# Mutating a helical minibinder against an archaeal MobA-like protein

A binder at this site has to cover nonpolar side chains while accommodating exposed backbone groups and scattered charges, which are costly to take out of water without a partner. The target is an archaeal MobA-like NTP transferase domain-containing protein, and the binder is a helical minibinder of 85 residues.

Target sequence: MECVILAAGSSSRLGMDKALVDVGSQTLISWISRRLSSRVANITIVANESNFAEISKIVSDVNVILNRNPHEGRTGSLKVGIDSIDSSRVKDYRLLVVPVDRPGFSDSTLDHLICSEETCCPMKEGRGGHPLVLTFEDVDKVRRSSANSPLREVIEASRFEVLDRFLELNIDTPEDIINLQEKLQLVNE

Starting binder sequence: QDDFYALLAAIDDVDEKEELVYAMLQIVQREKRKLRRAERRIRRHHHHSRHARRELRRIARQMEALSEFQEALIEMIEELLQEEQ

All structures and binding outcomes here are computed predictions, with no affinity measurements behind them. Mutations are always in the binder. Each step is compared with the parent sequence, the best design so far, and its mutations are carried forward only if it comes out ahead.

## Step 1: Y22K and L81T

Y22K with L81T is strongly disfavored by the calculation. In the parent, Y22 on helix 2 lies against target F52 and L66 and hydrogen-bonds to the L66 backbone, while L81 on helix 3 only grazes target E49. The variant cannot be placed reliably. Losing the aromatic ring is the likelier cause, although the two mutations are not separated.

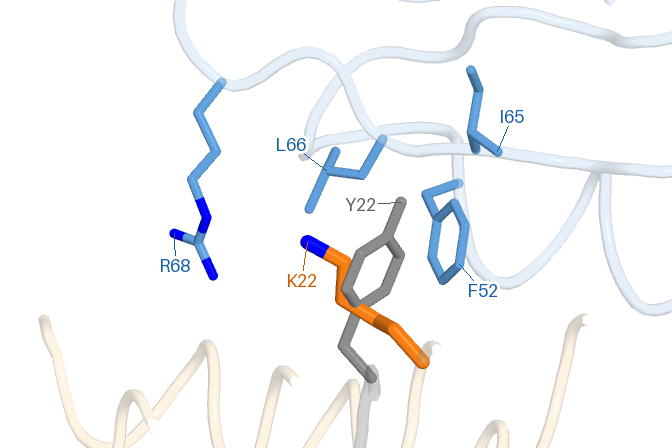
Y22K near target F52, L66 and R68, with the old side chain gray, the new one orange and target residues blue. The close-ups each come from a single predicted structure, whose polar contacts are dashed; the text follows the consensus of the predictions, so the two can differ.

## Step 2: Q29N

Predicted affinity falls sharply with Q29N. Binder Q29, on helix 2, hydrogen-bonds to the backbone of target V64, in a strand. Asparagine keeps the amide but is one methylene shorter, so it may fail to reach this partner. The variant's pose is too uncertain to confirm that.

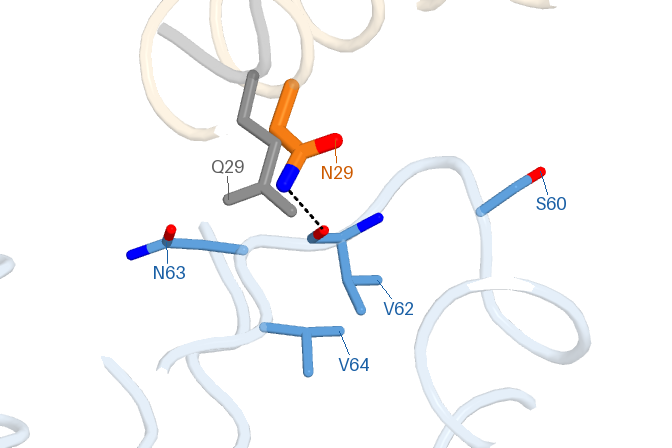
Q29N beside target V62, N63 and V64.

## Step 3: I77T

I77T comes out behind in the prediction. Binder I77, on helix 3, rests against target F52, as do binder Y22 and L25. No dependable pose emerges with threonine, which is smaller and more polar and probably covers the phenyl ring less well.

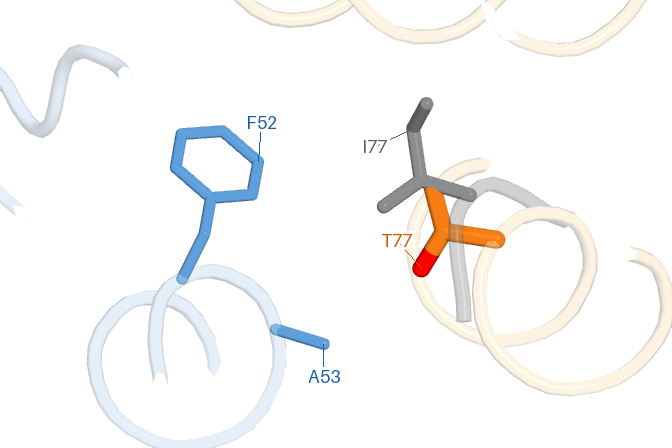
I77T with target F52 and A53.

## Step 4: E18K

With E18K, predicted affinity is much lower. Binder E18, on helix 2, forms a salt bridge with target R68 but also sits near the like charge of target E49. The lysine's contacts are unresolved. The result suggests that pairing with R68 matters more than relieving repulsion from E49.

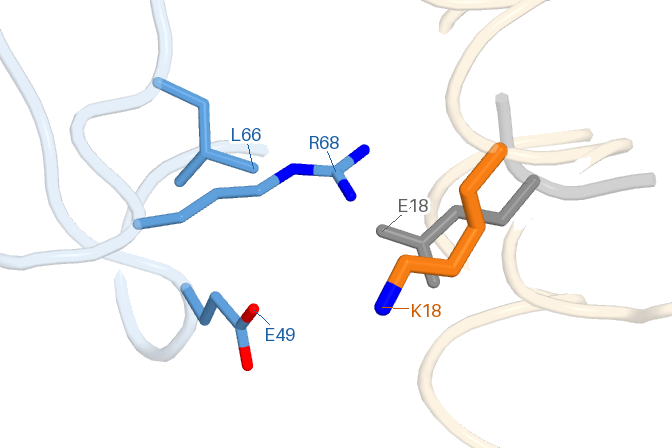
E18K with target E49, L66 and R68.

## Step 5: Q29L and E78R

The calculation disfavors Q29L with E78R. Leucine cannot make the side-chain hydrogen bond from binder Q29 to target V64. On helix 3, E78 touches target A53 and pairs with target K57, though target E54 is close by; arginine reverses that charge. Either change could hurt, and there is no reliable model to distinguish them.

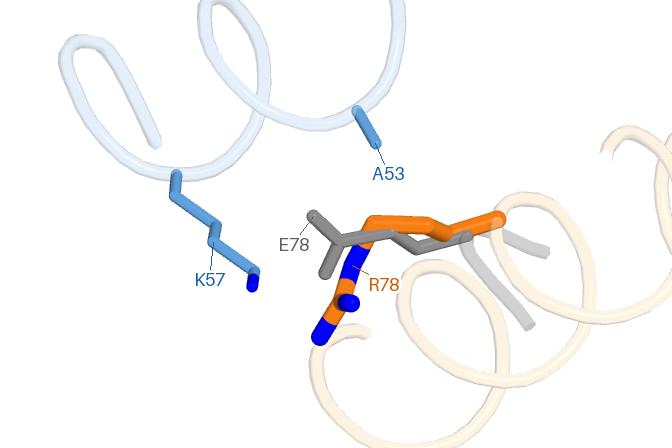
E78R near target A53 and K57.

## Step 6: R33W and R40M

Predicted affinity is lower for R33W with R40M. Both sit on helix 2, where R33 leans on target N42 and R40 just brushes target A41. The new binding geometry is uncertain, but two hydrophobic replacements may be a poor match for this fairly polar region.

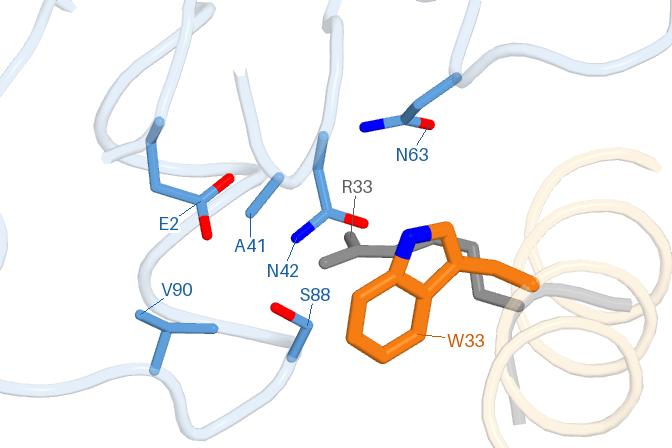
R33W, overlaid on the parent's pose, with target E2, N42 and N63.

## Step 7: Y22R and R36Q

Y22R and R36Q together come out far behind in the prediction. Arginine replaces the ring that covers target F52 and L66. Binder R36, on helix 2, lies along target D61, bonding to its backbone and pairing with its carboxylate, and neutral glutamine cannot keep the salt bridge. The variant finds no convincing placement, and both losses may contribute.

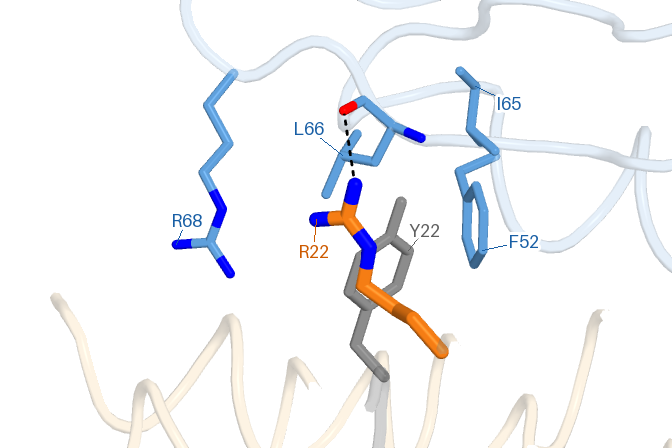
Y22R among target F52, I65, L66 and R68.

## Step 8: Q26R and R33Q

Predicted affinity falls when Q26R is combined with R33Q. In the parent, Q26 on helix 2 hydrogen-bonds to the target V64 backbone, and R33 contacts target N42. The new contacts cannot be assigned. A charge beside the target strand may be hard to accommodate, or the shorter residue at position 33 may lose contact.

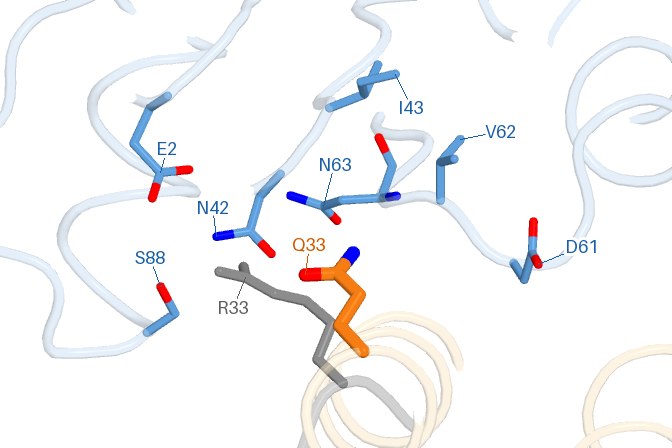
R33Q with target E2, N42 and N63.

## Step 9: Q26M and K32R

Q26M with K32R is favored by the calculation and becomes the parent sequence. Binder position 26 trades its hydrogen bond to target V64 for packing against target I65, a natural partner for methionine. Further along helix 2, K32 scarcely reaches target S60 and D61, whereas R32 bonds to the S60 backbone and forms a salt bridge with D61. Binder R33 also gains a hydrogen bond to target N63.

Both the nonpolar contact and arginine's ability to engage several acceptors plausibly help, but neither mutation is tested alone.

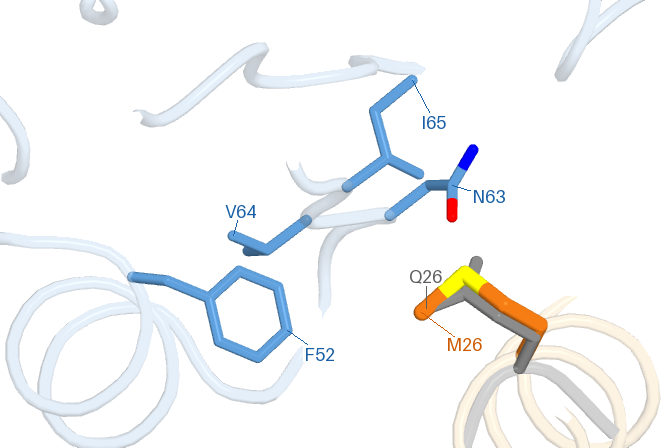
Q26M beside target N63, V64 and I65.

## Step 10: Q29A and E78Q

Predicted affinity is far lower with Q29A and E78Q. Alanine removes the amide that bonds to the target V64 backbone, and glutamine removes the charge that pairs with target K57. No trustworthy pose remains. The loss fits the sensitivity of binder position 29 in step 2, though E78Q may add to it.

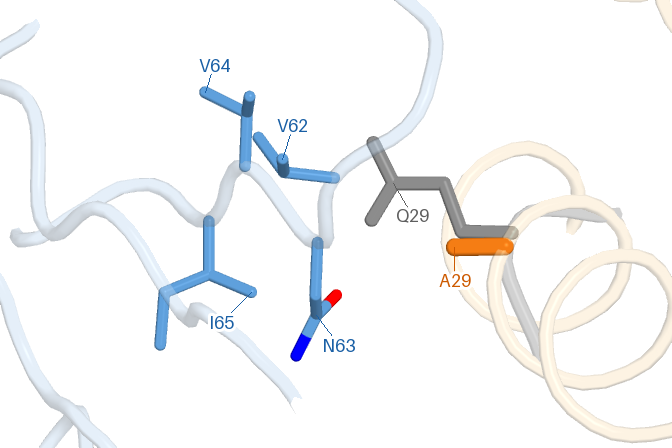
Q29A, superimposed on the parent's pose, with target N63, V64 and I65.

## Step 11: M26R and R36Y

The calculation strongly disfavors M26R with R36Y. In the parent, M26 sits against target I65, and R36 contacts target D61 and bonds to its backbone. The variant's placement is unclear. It plausibly suffers from bringing a charge to a nonpolar contact while removing one from beside an acidic loop residue.

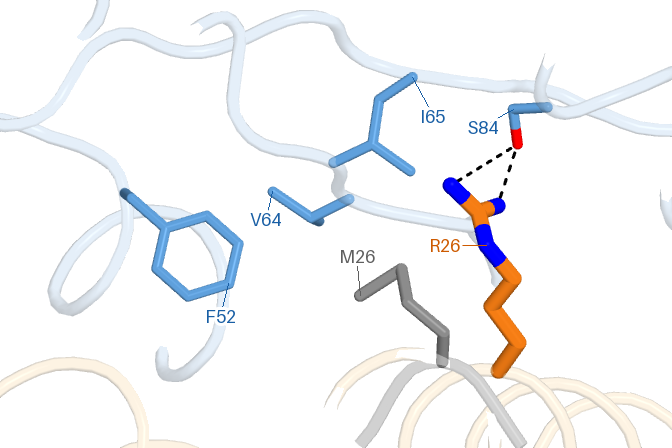
M26R near target F52, V64 and I65.

## Step 12: Y22D and I77L

Y22D with I77L makes predicted affinity fall steeply. Both original residues touch target F52, and Y22 also engages target L66. Aspartate is short and charged, a much more drastic change than exchanging isoleucine for its isomer. That makes Y22D the stronger suspect, although without a reliable pose or single mutant, I77L is not cleared.

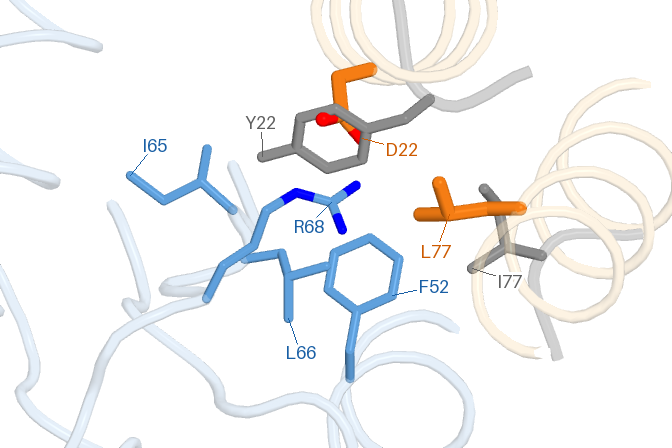
Y22D and I77L with target F52, I65 and L66.

## Step 13: Q29A and R33H

The pair Q29A and R33H comes out far behind in the prediction. In the parent, Q29 bonds to the target V64 backbone, while R33 lies against target N63 and hydrogen-bonds to it. Alanine has no polar side chain and histidine has less reach than arginine, so two neighboring links to the strand may be lost. The modelled complex is too uncertain to show this.

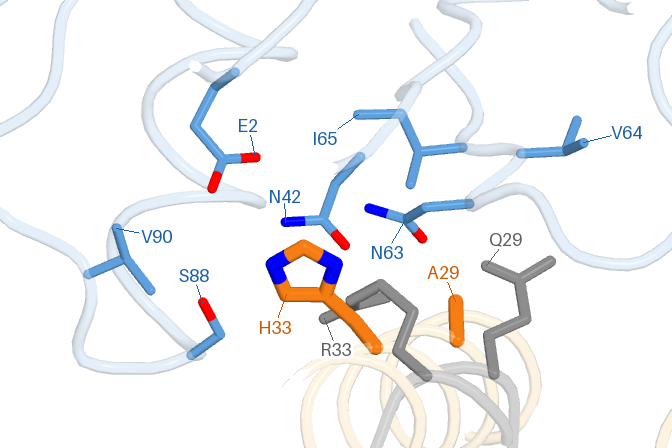
R33H and Q29A with target N42, N63 and V64.

## Step 14: Q70R

Predicted affinity rises with Q70R, which joins the parent sequence. Binder Q70, on helix 3, hydrogen-bonds to the target S60 backbone. R70 bonds instead to the backbone of target S56 and lies against S60, and binder Q29 gains a hydrogen bond to target N63. The longer side chain appears to help by supplying both a polar contact and packing where the target helix gives way to a loop.

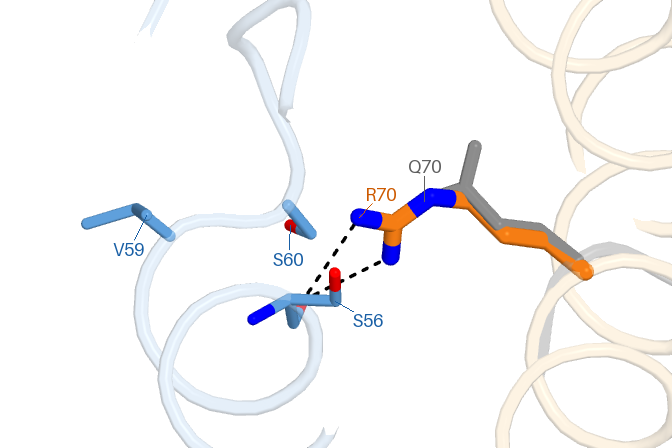
Q70R with target S56, V59 and S60.

## Step 15: E18L and L81K

E18L with L81K is heavily disfavored by the calculation. Leucine cannot preserve the salt bridge between binder E18 and target R68. Binder L81 now rests on target E49, and although lysine could in principle pair with that glutamate, no dependable pose supports the idea. As in step 4, losing the acid at position 18 is a plausible cause.

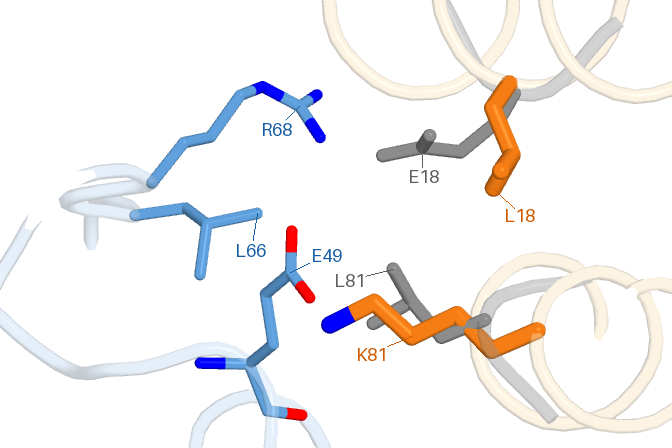
L81K and E18L, placed on the parent's pose, with target E49, L66 and R68.

## Step 16: Y22R and R30M

Y22R plus R30M gives a much lower predicted affinity. Binder Y22 still covers target F52 and L66 and bonds to the L66 backbone, whereas R30 on helix 2 only skims target S88. The variant has no well-defined pose. Given how much more contact the tyrosine makes, its loss probably dominates.

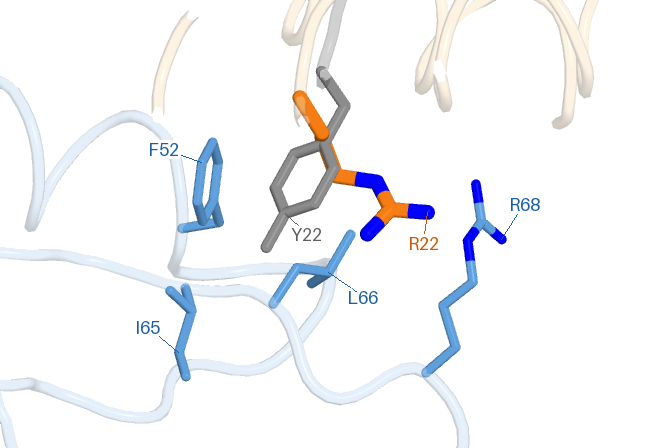
Y22R beside target F52, L66 and R68.

## Step 17: D15R and L25M

D15R and L25M come out ahead in the prediction, and both are kept. On helix 2, position 15 has no persistent target contact before or after, and M25 lies against target F52 as L25 does in the parent. Binder R36 loses a salt bridge with target D61. Flexible methionine may fit the ring better, but the contacts do not explain the gain.

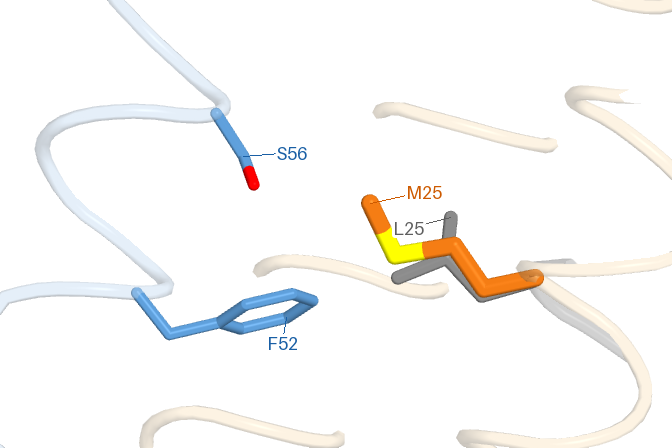
L25M with target F52 and S56.

## Step 18: R37N and E83A

The calculation favors R37N with E83A, and both are carried forward. On helix 2, R37 makes glancing contact with target N42 and V90, and N37 only with N42. Position 83 on helix 3 has no lasting target contact in either form. These contacts offer no clear reason for the improvement.

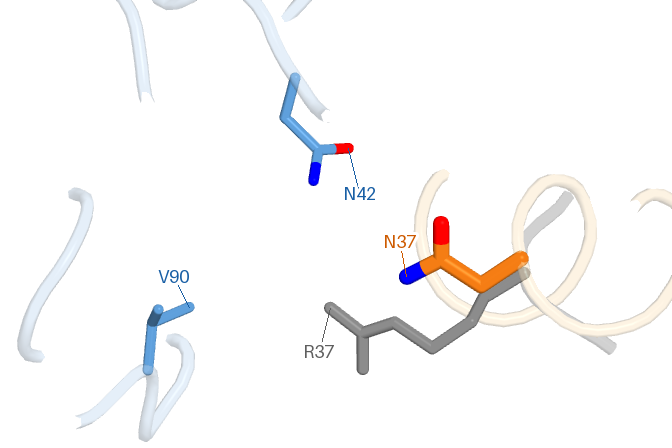
R37N near target N42 and V90.

## The design with D15R, L25M, Q26M, K32R, R37N, Q70R and E83A

The design from step 18 is the best overall. It comes out far ahead of the start in the prediction, with a confidently modelled interface.

Final binder sequence: QDDFYALLAAIDDVREKEELVYAMMMIVQRERRKLRNAERRIRRHHHHSRHARRELRRIARQMEALSEFREALIEMIEELLQAEQ

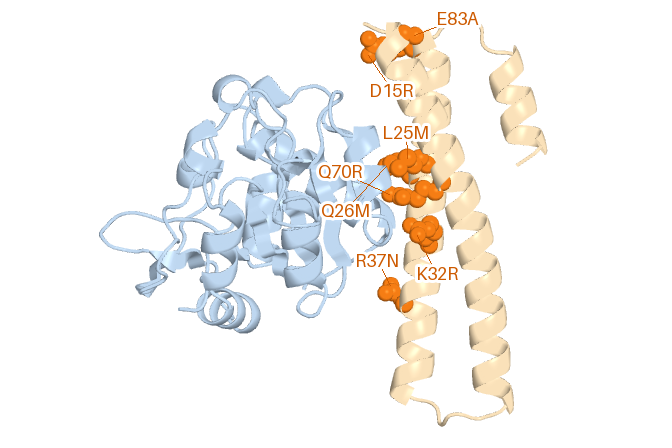
The whole final complex, with the target pale blue, the binder pale orange and side chains that differ from the start as orange spheres.

## What this target wants from a binder

The predictions favor nonpolar cover over target F52, I65 and L66, supplied by binder Y22, M25, M26 and I77. Tyrosine suits position 22 because it offers both a ring and a hydrogen bond to the target backbone. Binder I74, never mutated, extends the packing to target A53, S56 and K57.

Around this patch, the predictions favor polar side chains with enough reach: glutamine at binder position 29 for target N63 and the V64 backbone, and arginines at 32 and 70 for the target stretch from S56 to D61, where binder R36 also rests. Binder E18 and E78 supply acids for target R68 and K57, respectively.

The clearest changes to avoid, each disfavored alone, are shortening binder Q29, reversing the charge of E18 and replacing I77 with a small polar residue. Every variant with a charged residue at 22, arginine at 26, or a replacement for R33, R36 or E78 also has lower predicted affinity, though that evidence comes entirely from paired mutations.